Q: Which surface of the target does this nanobody cover? The target is a predicted acetyltransferase from Pseudobutyrivibrio.

Target sequence: MIYLKEANIEDAKAEYEMFAQMPEDENGFTNPEFGASFDEYVNTILPKKINNSKGLDLPDGFVPQTDFFLWDDDKVVGLFRLRHYLNDFLRENAGHIGYGIRKDSRGNGYATKGLELLLAVGKDIIEEDEFYLSVHKDNKASIKVQMSNGAKIVREDEINYYTRIAKN

Starting nanobody: QVQLVETGGGLVQAGGSLRLSCAASGNFKPDYAMGWFRQAPGKQRELVAAITAVGNANYADSVKGRFTISRDNTKGSVYLQMNSLKPEDTAVYYCAAFDQQWFGEDDMYWGRGTQVTVSS

Predicted starting complex, target first:
């Protein structure tokens, strides 16, 4: 059974097992917390994720965001981030959504299914009339994930496509 | 890992100018966005300016028209030209590098900061 669940204390061990496998960086993803211990995850990283979803512990220039883990039964296979609204930088560039799939779980349709689930829950969270997304032009897998979920390209530059997905 | 080193901070009188520089090293990627944040004593860190790899710049309202962010992709460097400085601009200024899709404090590489002090 594939479902999204907000980052939470009770599931910290399963969340950390996936988090520890996230690369330091990849196309469309940076992870400066790469190599963090379980203690660092439980005591620092995870509490901040939870606070950020409540609009707490946010410097000016950042917005509330919720980290959802993608579960397949009892295994965490991905991470999906949803920003609750857009500032100027997010509106012009990053948009609402970022995601990554656990390296050993890729190629199983998890990204497409996870985005579908995120859009379903996110339509009641975001303040904007539609979802804003972006994707590197050379990231063919992620382009397909967005297009399979009804994304339309509205702008591009040398590096990225900028897309929109309707709330409905 | 990415390392970021800020330079160019100092003491300046109100109305003056400073130019901050930040050099990236390590596993820095040319498609990263870069930015400047600042933190005054007793306050939370705040965004000052950010610039994408293609040169799209965004500014906090408090600095718009006075500060200019720029970058040199061949050197992996970002700059902040600060004009018409006010005492309210006094803060530690931090350089950041990040993929623009992951615009979150925990997803950025951070420098150690450089002090800017603006005297009346």

A: It covers target strands bearing Arg81, Arg83 and Tyr99, helices bearing Lys48 and Phe89, and loops that include Phe62 and the stretch from Glu24 to Glu33. Numbering is sequential along each chain and follows no antibody scheme. All structures and binding effects here come from a prediction model, not from laboratory measurement.

Q: What happens with Phe103Asn, in the binder's CDR3?

A: The original ring rests against the target's Phe62, Phe89 and Leu90. With the mutation, predicted binding is far weaker. Asparagine reaches only Leu90, and is probably too small and polar for this hydrophobic patch. The starting design remains the current lead.

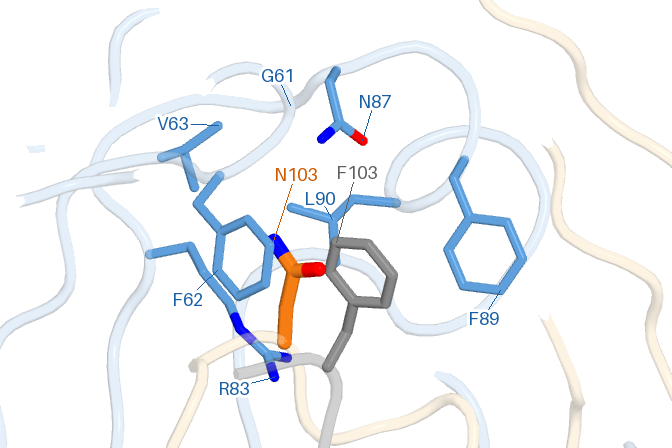
Phe103Asn, with the old side chain gray, the new one orange, and target residues including Phe62, Phe89 and Leu90 blue. Here and below, any dashes link polar atoms that lie close in one sampled model; a bond that most other predictions lack is treated as absent in the text.

Q: What about Thr52Ser in CDR2 with Phe98Tyr in CDR3?

A: Both original residues touch target Phe89, and the threonine also meets target Asn93. This design ranks worse. Tyrosine still touches Phe89, but serine and binder Gln100 lose it, and serine only grazes Asn93. Thinner packing around Phe89 may be responsible, though neither mutation is tested alone.

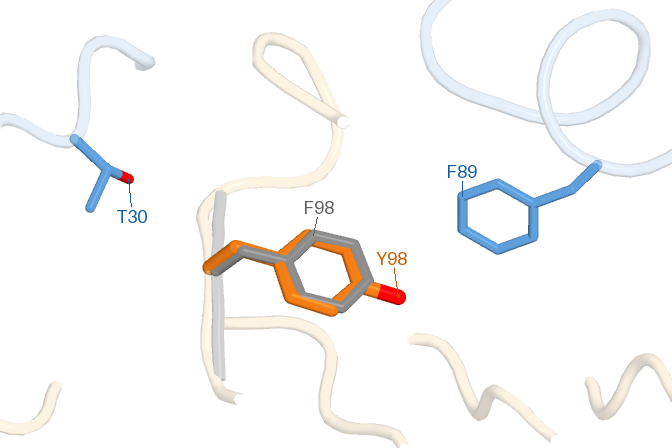
Phe98Tyr beside target Thr30 and Phe89.

Q: How does Asp106Gln in CDR3 fare?

A: The aspartate lies against target Lys48 and near the negative charge of target Glu33. The mutation is computed to be favorable, making this the current lead. Glutamine touches both residues and hydrogen-bonds to the backbone of target Ile45. Relief of charge repulsion in this pose may contribute.

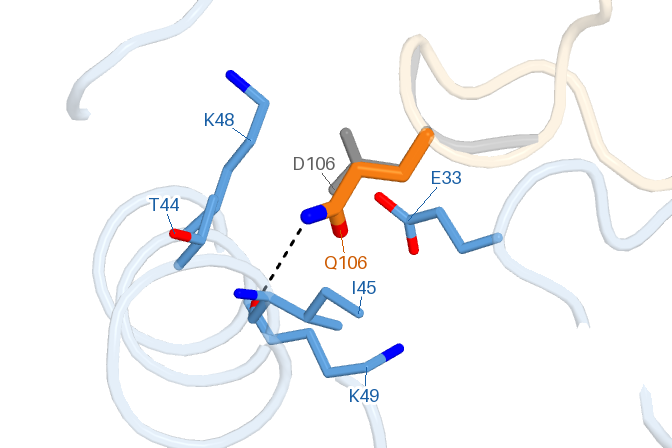
Asp106Gln among target Glu33, Ile45 and Lys48.

Q: And adding Ala50Leu in CDR2?

A: The alanine touches target Phe89. Predicted binding is stronger, so Leu50 joins Gln106 in the current lead. Leucine meets the same ring and plausibly covers it more fully. Elsewhere, binder Trp102 gains packing and a hydrogen bond with target Thr30.

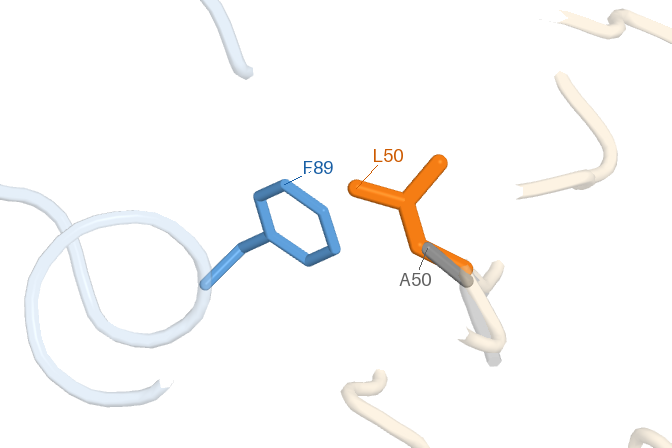
Ala50Leu beside target Phe89.

Q: What does Asp31Thr do in CDR1?

A: The aspartate only brushes target His136. The design ranks about the same and is not kept. Threonine reaches target Ile159, while binder Trp102 loses its hold on target Thr30, so gains and losses may cancel.

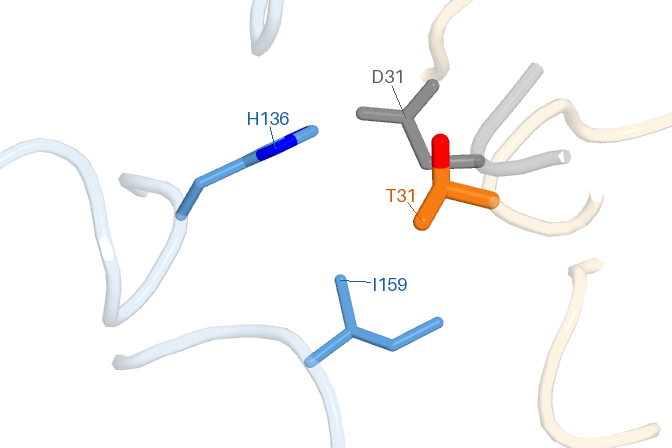
Asp31Thr near target His136 and Ile159.

Q: How about Asp31Glu with Gly104Thr in CDR3?

A: The aspartate skims target His136, and the glycine lightly touches target Phe62, Gln65 and Arg81. The pair is computed to be unfavorable. Glutamate contacts target His136 and Ile159, and threonine hydrogen-bonds to Gln65, so their contacts do not explain the result. Perhaps the loop needs glycine's flexibility, but that mutation is not isolated.

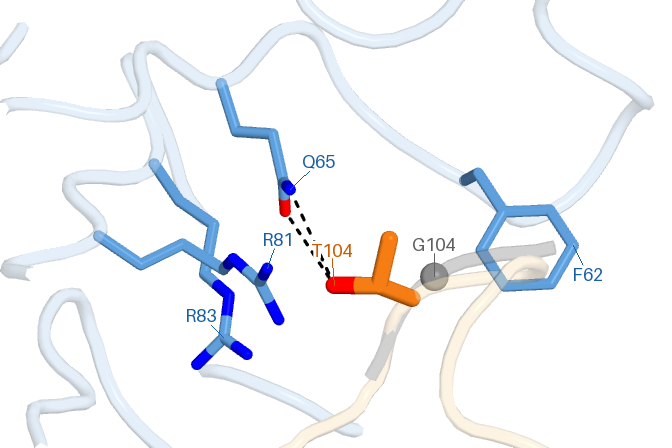
Gly104Thr among target Phe62, Gln65, Arg81 and Arg83.

Q: What follows from Asn58Ser in CDR2 and Glu105Asp in CDR3?

A: The asparagine touches target Phe89 and hydrogen-bonds to target Glu92. The glutamate lies along the target's Pro59, Phe62 and Lys48, forming a salt bridge with the lysine. This design ranks far worse. Aspartate keeps the bridge and most of the packing, whereas serine loses Glu92 and scarcely reaches Phe89. Either shortening could contribute.

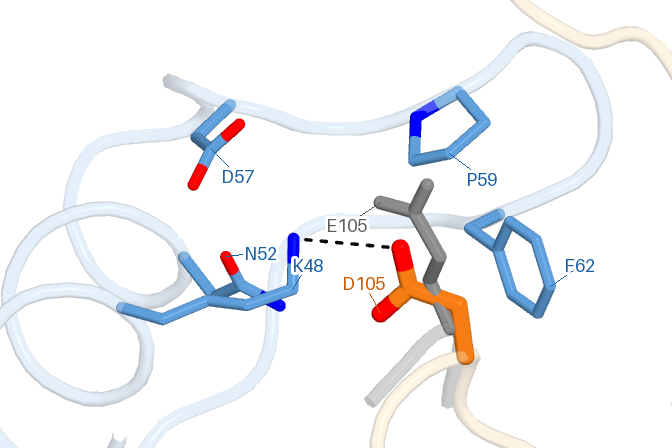
Glu105Asp near target Lys48, Pro59 and Phe62.

Q: What if the mutation is Asp31Leu?

A: The aspartate again has only glancing contact with target His136. Predicted binding is essentially unchanged, and the current lead stays. Leucine settles against the histidine, but extra contact here seems to count for little.

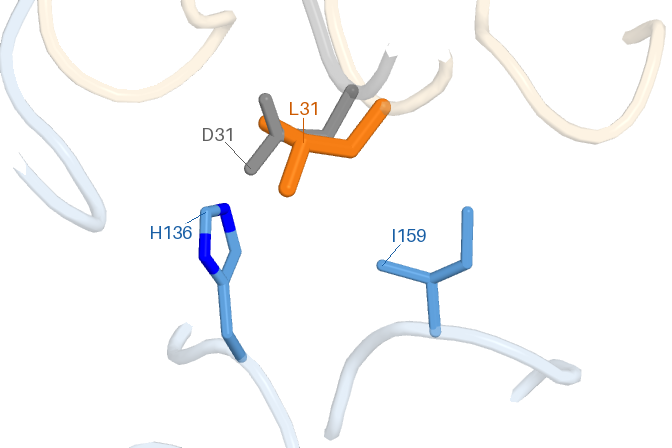
Asp31Leu near target His136 and Ile159.

Q: And the reversal, Gln106Asp?

A: The glutamine touches target Ile45 and Lys48 and hydrogen-bonds to the Ile45 backbone. The reversal ranks about the same, so glutamine stays. Aspartate now forms a salt bridge with Lys48, without its earlier close approach to target Glu33. Glutamine's advantage may therefore depend on the surrounding pose.

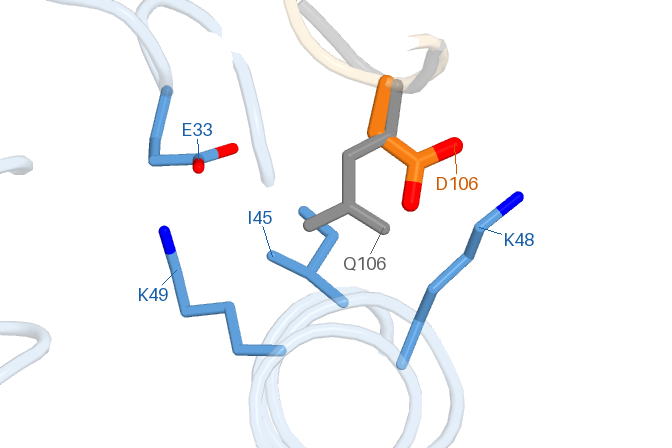
Gln106Asp among target Glu33, Ile45 and Lys48.

Q: How do Tyr32Leu in CDR1 and Val54Phe in CDR2 fare together?

A: The tyrosine hydrogen-bonds to target Asp25, and the valine sits against target Asp157, Glu158 and Ile159. Predicted binding is weaker. Leucine cannot make that bond and only grazes target Thr30, while phenylalanine loses Ile159. Either the missing bond or a poorly fitting ring could be the cause.

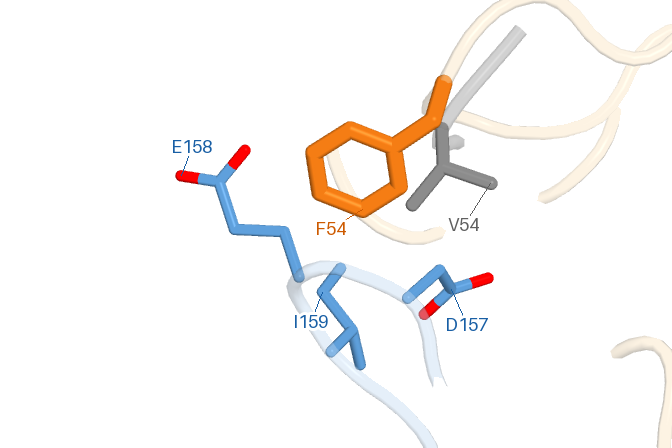
Val54Phe beside target Asp157, Glu158 and Ile159.

Q: What does Gln106Leu do?

A: It replaces the glutamine that contacts target Lys48 and bonds to the backbone of target Ile45. The mutation is computed to be roughly neutral and is not kept. Leucine touches only Lys48, suggesting that the hydrogen bond is dispensable.

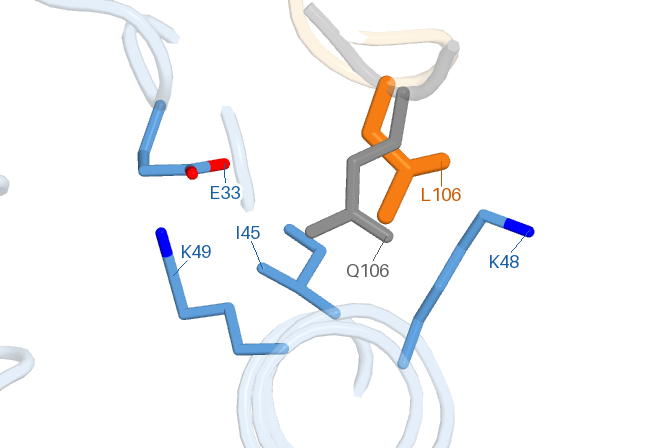
Gln106Leu among target Glu33, Ile45 and Lys48.

Q: What about Asn56Ser in CDR2 with Glu105Ile?

A: The asparagine hydrogen-bonds to target Glu92 and Asn93, while the glutamate pairs with target Lys48 and touches target Pro59 and Phe62. The design ranks worse. Serine hardly reaches its partners, and isoleucine keeps Pro59 and Phe62 but loses Lys48. Lost polar contacts at either site probably matter.

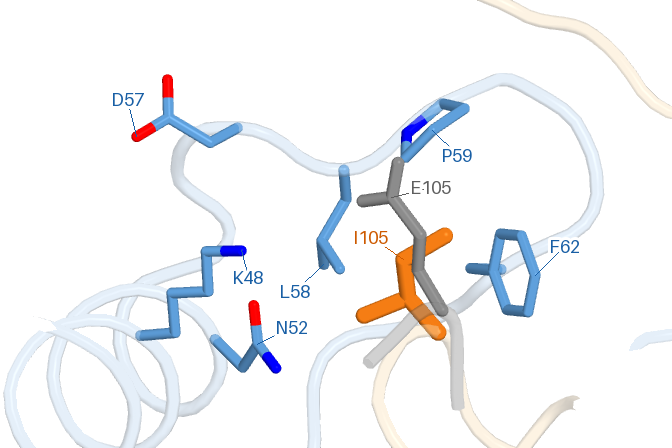
Glu105Ile near target Lys48, Pro59 and Phe62.

Q: And Tyr32Phe with Asp107Asn in CDR3?

A: The tyrosine bonds to target Asp25. The aspartate touches target Pro32 and forms a salt bridge with target Arg81, but sits near the like charge of target Glu33. Predicted binding stays about level, so neither mutation is kept. Phenylalanine rests on target Thr30, and asparagine hydrogen-bonds to Arg81 and the Thr30 backbone, perhaps offsetting the lost interactions.

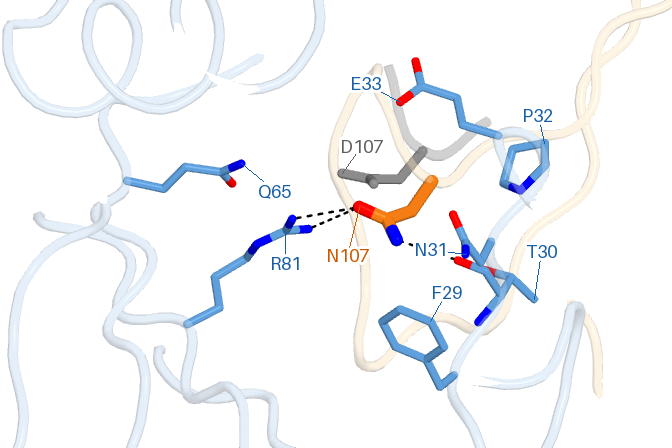
Asp107Asn among target Thr30, Pro32, Glu33 and Arg81.

Q: How does Phe103His compare?

A: The phenylalanine contacts target Phe62, Phe89 and Leu90. Replacing it is computed to be highly unfavorable. Histidine touches the same residues, so those contacts alone do not explain the drop. Its more polar ring is probably costly to bury among hydrophobic side chains.

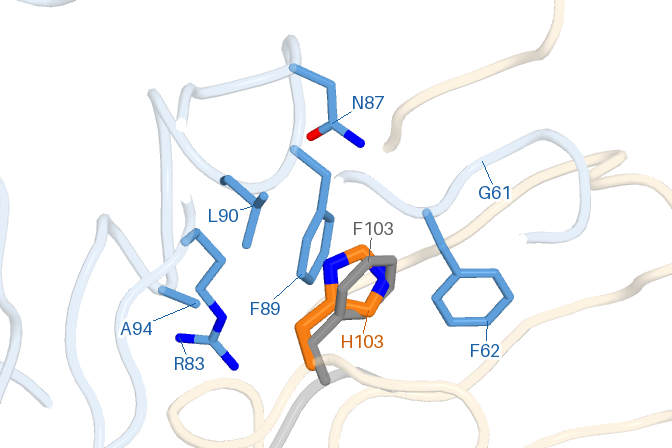
Phe103His among target Phe62, Phe89 and Leu90.

Q: What happens when Asp107Asn comes with Tyr109Gln, also in CDR3?

A: The aspartate sits by target Pro32, Glu33 and Arg81, and the tyrosine hydrogen-bonds to target Glu24. This design ranks better and becomes the current lead. Asparagine hydrogen-bonds to Glu33, Arg81 and the Pro32 backbone, while glutamine makes no lasting target contact. A neutral amide may suit a spot between opposite charges, but Asp107Asn brings no net gain alongside Tyr32Phe, so the credit belongs to the pair.

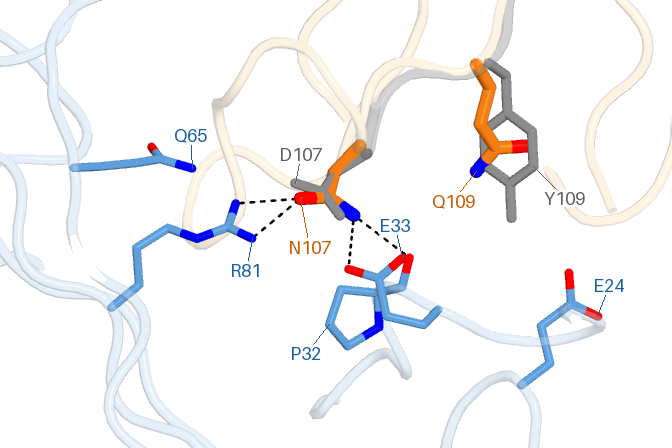
Asp107Asn and Tyr109Gln with target Glu24, Pro32, Glu33 and Arg81.

Q: What does Val54Ile change?

A: The valine lies against target Asp157, Glu158 and Ile159. The ranking hardly moves, and valine stays. Isoleucine keeps Asp157 and Ile159, suggesting that a similar branched side chain serves equally well.

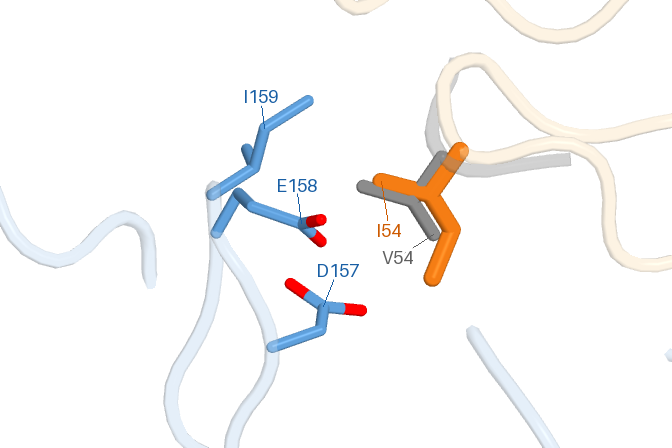
Val54Ile beside target Asp157, Glu158 and Ile159.

Q: And Phe103Ser?

A: The ring meets target Phe62, Phe89 and Leu90, while the residue's backbone hydrogen-bonds to target Arg83. Predicted binding is much weaker. Serine only brushes target Gln65 and Arg83, and binder Asn56 and Asn58 lose their hydrogen bonds to the target. Emptying the hydrophobic patch seems to unsettle the wider interface.

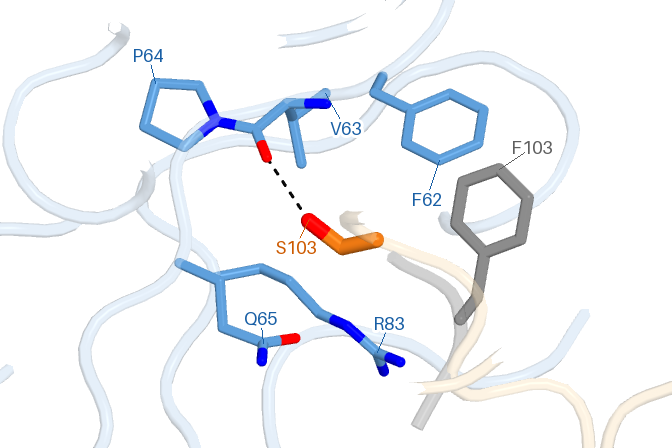
Phe103Ser, with the old binder laid onto the new pose, near target Phe62, Gln65 and Arg83.

Q: What about Lys29Asp in CDR1 with Asn107Glu?

A: The lysine forms a salt bridge with target Asp25, and the asparagine bonds to target Pro32, Glu33 and Arg81. The pair ranks worse. Aspartate now faces Asp25 with a like charge, while glutamate touches Pro32 and pairs with Arg81 but loses the other hydrogen bonds. Added negative charge near this acidic loop is a likely cause, from either mutation or both.

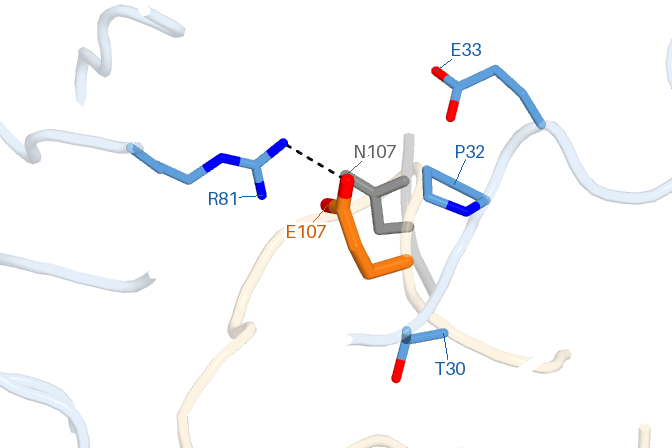
Asn107Glu among target Thr30, Pro32, Glu33 and Arg81.

Q: Which design is best overall?

A: The one carrying Ala50Leu, Asp106Gln, Asp107Asn and Tyr109Gln. It ranks far better than the start, and its interface is predicted with confidence.

Final sequence: QVQLVETGGGLVQAGGSLRLSCAASGNFKPDYAMGWFRQAPGKQRELVALITAVGNANYADSVKGRFTISRDNTKGSVYLQMNSLKPEDTAVYYCAAFDQQWFGEQNMQWGRGTQVTVSS

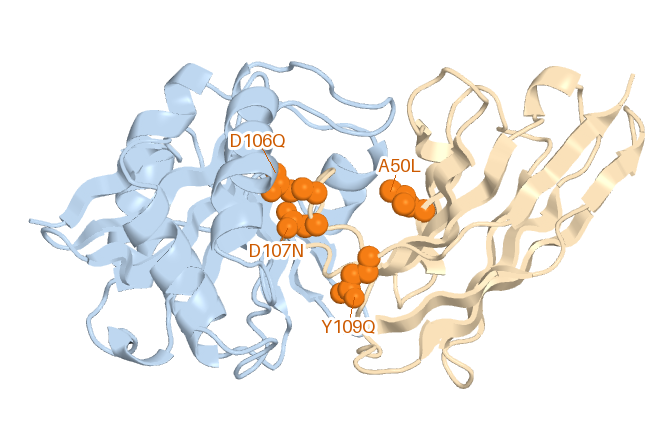
The whole final complex, with the target pale blue, the binder pale orange, and side chains that differ from the start as orange spheres.

Q: So what does this target want from a binder?

A: The predictions favor hydrophobic cover for target Phe62, Phe89 and Leu90, above all from binder Phe103, helped by leucine at binder position 50. Binder Trp102 lies across the target's strands, though no mutation tests it.

Around that core, the evidence from paired mutations favors keeping the binder's Thr52, Asn56 and Asn58 against the target helix, along with its Gly104 and Glu105. It also favors binder Lys29 opposite target Asp25, and binder Asn107 together with Gln109. Binder position 54 accepts valine or isoleucine, while positions 31 and 106 tolerate varied side chains.

The predictions argue against small or polar residues at binder position 103 and, less certainly, against shortening the CDR2 contacts or adding negative charge beside target Asp25 and Glu33.